The surface this antibody Fv covers on the DUF1330 domain-containing protein from Sphingomonadaceae has two main parts. One is a largely hydrophobic patch of helix and strand residues, bordered by an aspartate. The other is a loop presenting leucine, tyrosine, proline, arginine and glutamate in a row.

Target sequence: MKTMLRAGLMAAALTCAAPLLAQTYPADPGDFTDVSMIKVLPGGDTAYTQFLATEWKKQQEFAKSQGWIKSYKVMSNLYPREGEPDLYLMVTYADMPNAQAAMKQRDAYLAWQKKSLQTLDQESGDRGKFRTLVGSMLWGEVILK

Starting Fv: VH: QVQLQESGPGLVKPSETLSLTCTVSGDLDVFDIVHWVRQAPGKGLEWLGIIAVLGFTDYNTPFTSRLTISVDTSKNQFSLKLSSVTAADTAVYYCARRGLHGSIHWGQGTLVTVSS VL: EIVLTQSPDFQSVTPKEKVTITCRASQSVRRDLHWYQQKPDQSPKLLIKHASTLMSGIPSRFSGSGSGTDFTLTINSLEAEDAATYYCQQTYKGPYTFGQGTKLEIK

Here is the predicted structure of the unmutated complex.
Amino acid sequence: MKTMLRAGLMAAALTCAAPLLAQTYPADPGDFTDVSMIKVLPGGDTAYTQFLATEWKKQQEFAKSQGWIKSYKVMSNLYPREGEPDLYLMVTYADMPNAQAAMKQRDAYLAWQKKSLQTLDQESGDRGKFRTLVGSMLWGEVILK
Amino acid sequence: QVQLQESGPGLVKPSETLSLTCTVSGDLDVFDIVHWVRQAPGKGLEWLGIIAVLGFTDYNTPFTSRLTISVDTSKNQFSLKLSSVTAADTAVYYCARRGLHGSIHWGQGTLVTVSS
Amino acid sequence: EIVLTQSPDFQSVTPKEKVTITCRASQSVRRDLHWYQQKPDQSPKLLIKHASTLMSGIPSRFSGSGSGTDFTLTINSLEAEDAATYYCQQTYKGPYTFGQGTKLEIK
Repeated sequence: MKTMLRAGLMAAALTCAAPLLAQTYPADPGDFTDVSMIKVLPGGDTAYTQFLATEWKKQQEFAKSQGWIKSYKVMSNLYPREGEPDLYLMVTYADMPNAQAAMKQRDAYLAWQKKSLQTLDQESGDRGKFRTLVGSMLWGEVILK
Repeated sequence: QVQLQESGPGLVKPSETLSLTCTVSGDLDVFDIVHWVRQAPGKGLEWLGIIAVLGFTDYNTPFTSRLTISVDTSKNQFSLKLSSVTAADTAVYYCARRGLHGSIHWGQGTLVTVSS
Repeated sequence: EIVLTQSPDFQSVTPKEKVTITCRASQSVRRDLHWYQQKPDQSPKLLIKHASTLMSGIPSRFSGSGSGTDFTLTINSLEAEDAATYYCQQTYKGPYTFGQGTKLEIK
């Protein structure tokens, strides 16, 4: 979309002395946000909140310090309906990594954590007593003109 | 174990403001939500409104001009103020806390009588 | 505002009988309909959430069914301690609302 729009405008600008009449799209693409959907289990309110405020936050601050993400948010569902998550953990990327970049980021993260992938997987599984990960989404922001 | 205690004046004169507090035992979680519900004598339950510790409030339509719900996290306390009361506002007033996982705990309720 | 109409308003029931209470919503609330029990001078107690999910500690003689606009609370074999007023509540759309209540008495 961005490349096609620039190419179209370039071609029109080079061929005509008349005002540019190129139609612009009414919206531009914005950032991509990864959304983890969390259902909290009975007895998990404090423990999971403390995990978010400590370990999860540290992980996001590290990622931000590396330039991998722009921001992170924890959003609470104030009017939950059946099947809806209680929390949305949102992480906004500056750029989506390709496969090679993703491998380098993983390796840097593991070095920072000083833990194996197996250990991190087990720790995520151990949190299952406090919460269920009920899904994930990838959102693309649409910037209205 | 979380417990809630409503407290208030018991008797309020017509046209005055009814003020209630709901005190939560233990620390409030940032994700806690409190509902206020009332029950006139011999009548059913009426939802008044909601407050999240995060600060969001929403009120039932008939009360939007008279009702204020607030939270003071330093005191683990929620407050309800209902202005310009009449005899129709005589009720038992409940607070009910919904935690992050969705369980709900009700206070014991406090009777407020509006009478001259 | 979503109005919940319960039926019956009142019922006198013999122990061990099956009791059925209905709740009709003025518009769909999908499955965001809950049942409360309230005994005299007590706070409401949540029995069933999301139409059919029995809360922990509630006897299995209680069950709920329905979706959309028509919901049923069933007590399969009434016990003496089940004498109470029962309310449905919707949490699909604000403002949240309760039914007018169904009072059950023991003969």

The structures and binding effects here were all computed, and none was measured. Binder residues are marked VH or VL and numbered sequentially along each chain. Each mutant was compared with its parent, the best design up to that point.

## VH F31->Y/L54->F

Predicted binding was sharply reduced by VH F31->Y/L54->F. In the parent, VH F31 of CDR-H1 lay against target T49, V74, S76 and L87, while VH L54 of CDR-H2 just brushed target S76. The mutant could not be placed reliably. A buried hydroxyl or crowding by the added ring might be responsible, but neither mutation was tested alone.

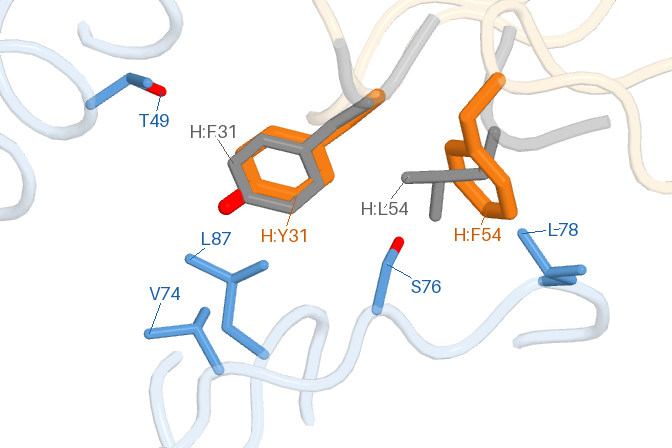
VH F31->Y/L54->F, with old side chains in gray, new ones in orange, and target T49, V74, S76, L78 and L87 in blue. Only one of the repeated predictions is pictured each time, with dashes for its possible hydrogen bonds; a bond that most other predictions lack is treated as absent in the text.

## VH R98->A

The CDR-H3 mutant VH R98->A ranked far lower than the parent. The arginine had hydrogen-bonded to the backbone of target L78 and rested on P80. Alanine has neither the reach nor the side-chain donors for that, and no dependable binding mode emerged, suggesting that the arginine helped hold the target loop.

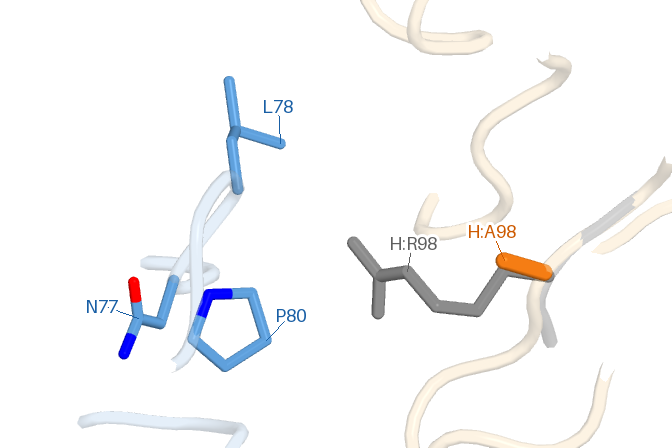
VH R98->A beside target N77, L78 and P80.

## VH H101->G

VH H101->G, also in CDR-H3, left predicted binding essentially unchanged. The histidine had covered target V40, L41, P42 and D45, hydrogen-bonding to D45 through both side chain and backbone. Glycine retained only the backbone bond, so the ring apparently contributed little on balance. The parent was kept.

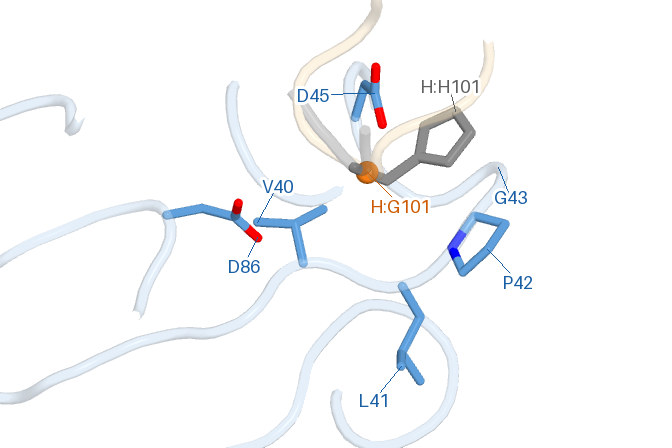
VH H101->G with target V40, L41, P42 and D45.

## VL G94->P

With VL G94->P in CDR-L3, the modelled interaction got stronger. The glycine had made no consistent contact, whereas proline sat against target Y79. Proline rings pack well on aromatics, and the restricted backbone may also have steadied the CDR. This mutant became the parent.

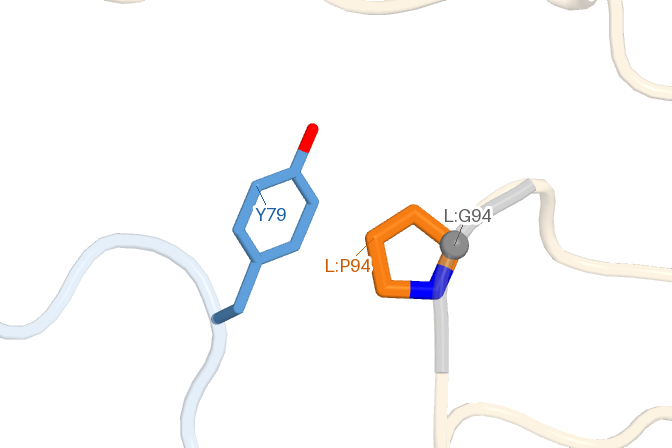
VL G94->P next to target Y79.

## VL Y92->V

VL Y92->V ranked about level with the parent and was not carried forward. This CDR-L3 tyrosine had packed against target R81 and hydrogen-bonded to it through its own backbone, while valine only grazed R81. The contacts do not explain why that loss cost so little.

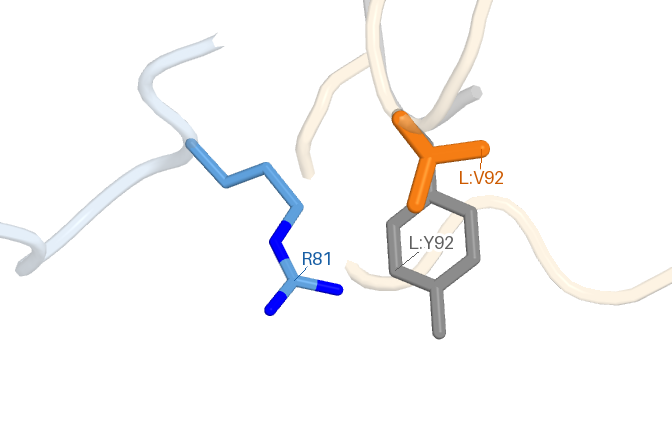
VL Y92->V next to target R81.

## VH R98->W

The modelled interaction got weaker with VH R98->W. Tryptophan made no persistent target contact, giving up the arginine's bond to the target L78 backbone and its packing on P80. The backbone bond from VH H101 to target D45 went too. Taken with the alanine mutant, this suggests that the site favored a long, flexible donor, for which bulk was no substitute.

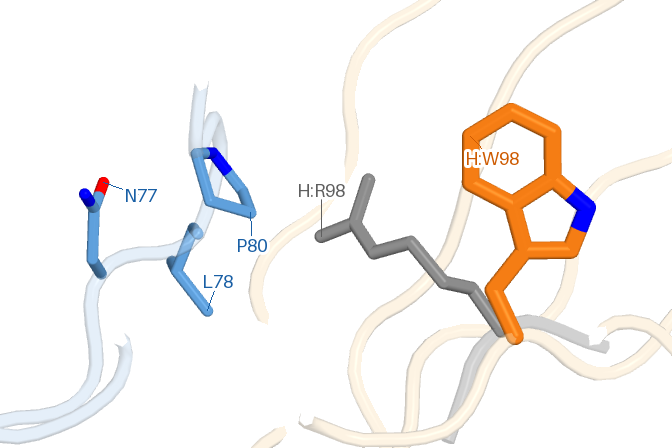
VH R98->W beside target N77, L78 and P80.

## VH H101->F

VH H101->F reduced predicted binding. Phenylalanine still touched target P42 and D45, but lost V40, L41 and the hydrogen bonds to D45. The bonds from VH R98 to target L78 and from the VH L100 backbone to target D45 also disappeared. Since glycine had been tolerated, the likely trouble was a larger, nonpolar ring displacing CDR-H3.

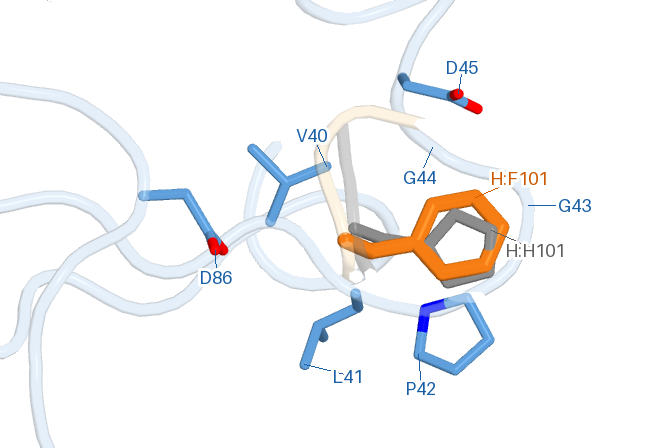
VH H101->F with target V40, L41, P42 and D45.

## VH D29->N

Predicted binding was improved by VH D29->N in CDR-H1. The aspartate had touched target T49 and hydrogen-bonded to it. Asparagine kept that bond and added one to the backbone of target D45. An amide can donate to a carbonyl where a carboxylate cannot, and removing negative charge near D45 probably helped as well. The mutation was carried forward.

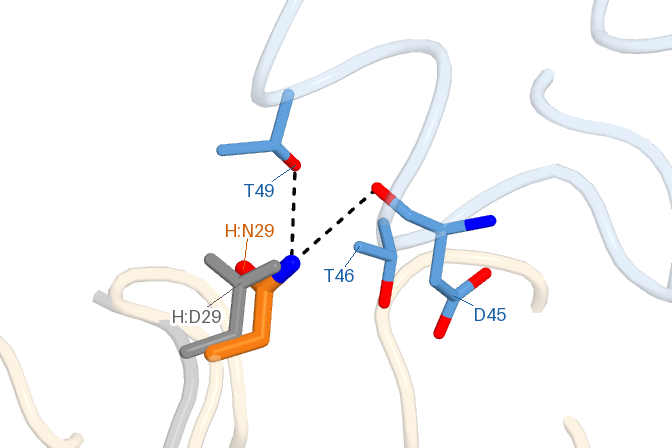
VH D29->N with target D45, T46 and T49.

## VH I33->V/VL K93->E

The double mutant VH I33->V/VL K93->E ranked far higher and became the parent. In CDR-H1, the isoleucine had packed against target L78, which the shorter valine scarcely reached. In CDR-L3, the lysine had had no stable contact, and glutamate lightly touched target R81. Elsewhere, VH F31 gained target L52 and framework VH W47 gained target Y79, while VH F56 lost Y79.

The Fv may have settled differently, and negative charge should suit the surroundings of target R81, although no salt bridge appeared. Neither mutation can be credited alone.

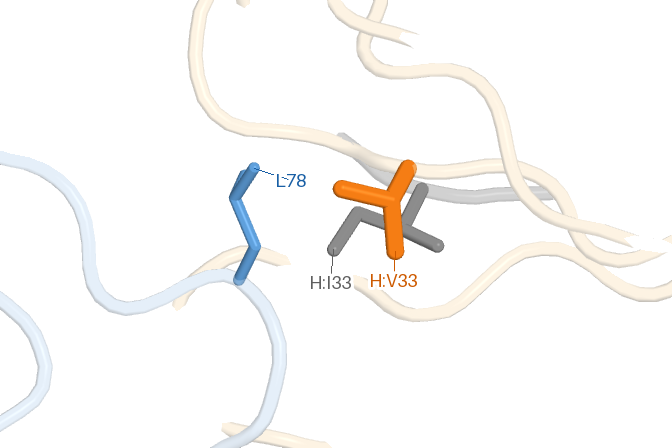
VH I33->V next to target L78.

## VL R31->Y

With VL R31->Y in CDR-L1, predicted binding was reduced. Both side chains lay against target E82, but only arginine formed a salt bridge with it. Because packing survived, the missing charge pair is the most plausible cause.

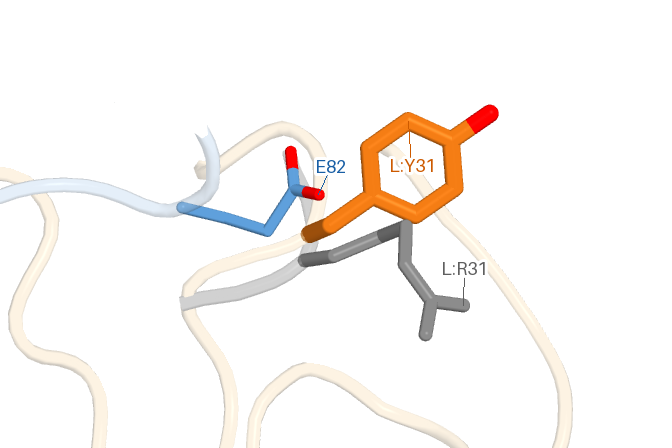
VL R31->Y next to target E82.

## VL D32->N

The neighbouring mutation, VL D32->N, left the modelled interaction about as strong as before. Like aspartate, asparagine packed against target R81 and hydrogen-bonded to the E82 backbone, so the charge seemed dispensable. VL R30 now sat near the similarly charged target R81, without an evident net penalty. The parent stayed.

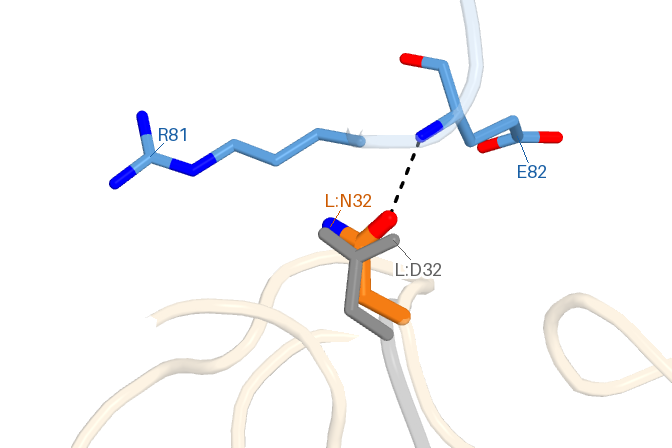
VL D32->N beside target R81 and E82.

## VH G99->R

Predicted binding was effectively unchanged by VH G99->R in CDR-H3. The glycine had only skimmed target D45, and arginine formed a salt bridge with it, but VH F31 lost its contact with target L52. That loss, or the cost of ordering and desolvating an arginine, may have cancelled the gain. Glycine was retained.

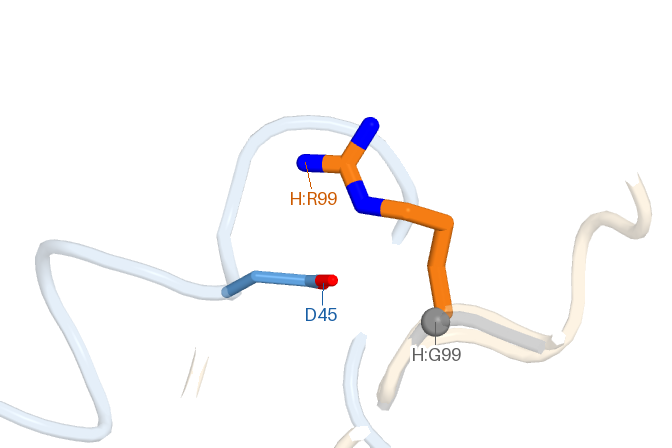
VH G99->R next to target D45.

## VH F56->V/VL Y96->F

The modelled interaction got much weaker with VH F56->V/VL Y96->F. Each new residue kept its predecessor's partner: target L78 for the CDR-H2 valine, and target Y79 for the CDR-L3 phenylalanine. However, VH F31 came away from target L52, and VH W47 from target Y79. Losing the ring or the hydroxyl may have shifted the Fv, but the contacts do not show which mattered or fully explain the size of the drop.

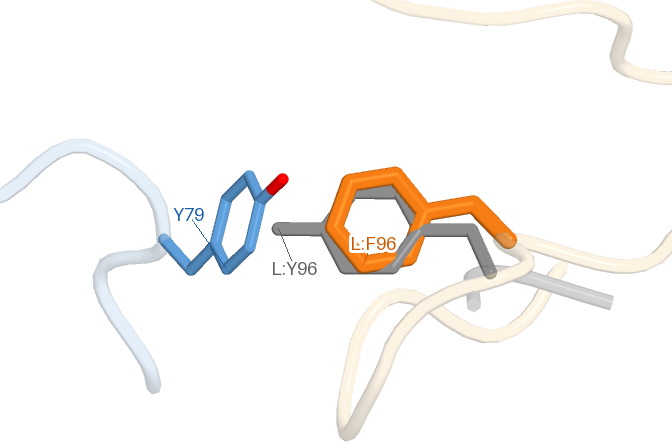
VL Y96->F next to target Y79.

## VL Y92->I/P94->W

VL Y92->I/P94->W ranked lower than the parent. Isoleucine preserved the packing and backbone bond to target R81, and tryptophan still met target Y79, so the contacts offer no clear explanation. The earlier tolerance of VL Y92->V casts suspicion on replacing the compact, rigid proline, though that change was not isolated.

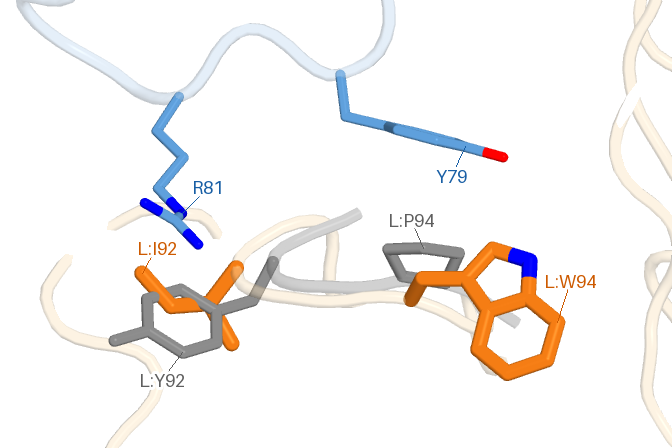
VL Y92->I/P94->W beside target Y79 and R81.

## VH F31->M/VL Y92->G

VH F31->M/VL Y92->G greatly reduced predicted binding. Where phenylalanine had spanned target T49, L52, V74, S76 and L87, methionine reached only L87. Glycine lost the backbone bond to target R81 and hardly touched it. VH N29 stopped packing against target T49, as did VH W47 and VH D58 against target Y79, although VH F56 regained Y79.

Poorer filling of the hydrophobic patch is a reasonable explanation, but a more flexible CDR-L3 could also have contributed.

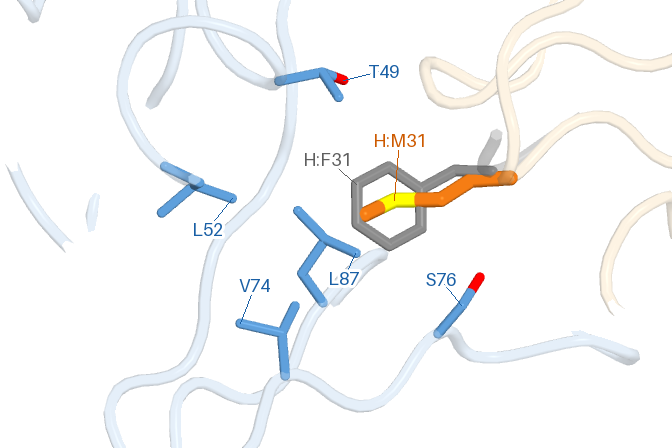
VH F31->M among target T49, L52, V74, S76 and L87.

## The final design and what the target favors

The best design carried VH D29->N/I33->V and VL K93->E/G94->P. It ranked far higher than the start, and its interface was predicted with confidence.

Final Fv: VH: QVQLQESGPGLVKPSETLSLTCTVSGDLNVFDVVHWVRQAPGKGLEWLGIIAVLGFTDYNTPFTSRLTISVDTSKNQFSLKLSSVTAADTAVYYCARRGLHGSIHWGQGTLVTVSS VL: EIVLTQSPDFQSVTPKEKVTITCRASQSVRRDLHWYQQKPDQSPKLLIKHASTLMSGIPSRFSGSGSGTDFTLTINSLEAEDAATYYCQQTYEPPYTFGQGTKLEIK

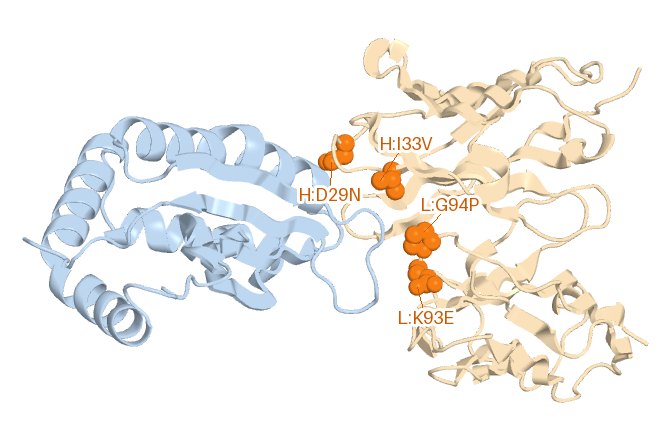
The whole final complex, with the target in pale blue, the binder in pale orange, and side chains that differ from the start as orange spheres.

On the helix and strand patch, the predictions favor phenylalanine at VH 31 and a neutral amide at VH 29 that bonds to target T49 and the D45 backbone. VH L100 covers target V40 and L87, while the CDR-H3 backbone bonds to D45. Histidine or glycine serves at VH 101, and an extra salt bridge from VH 99 brings no predicted gain.

Along the target loop, they favor arginine at VH 98 for the L78 backbone and at VL 31 for E82. Target Y79 is best surrounded, with proline at VL 94 joining VH W47, VH I50, VH D58 and VL Y96. Valine at VH 33 and glutamate at VL 93 are favored as a pair. Around target R81 there is some latitude, with valine tolerated at VL 92 and asparagine at VL 32.

The predictions argue against giving up either arginine or placing phenylalanine at VH 101. They also suggest keeping VH F31, VH L54, VH F56 and VL Y96 and avoiding tryptophan at VL 94, although that evidence comes only from double mutants.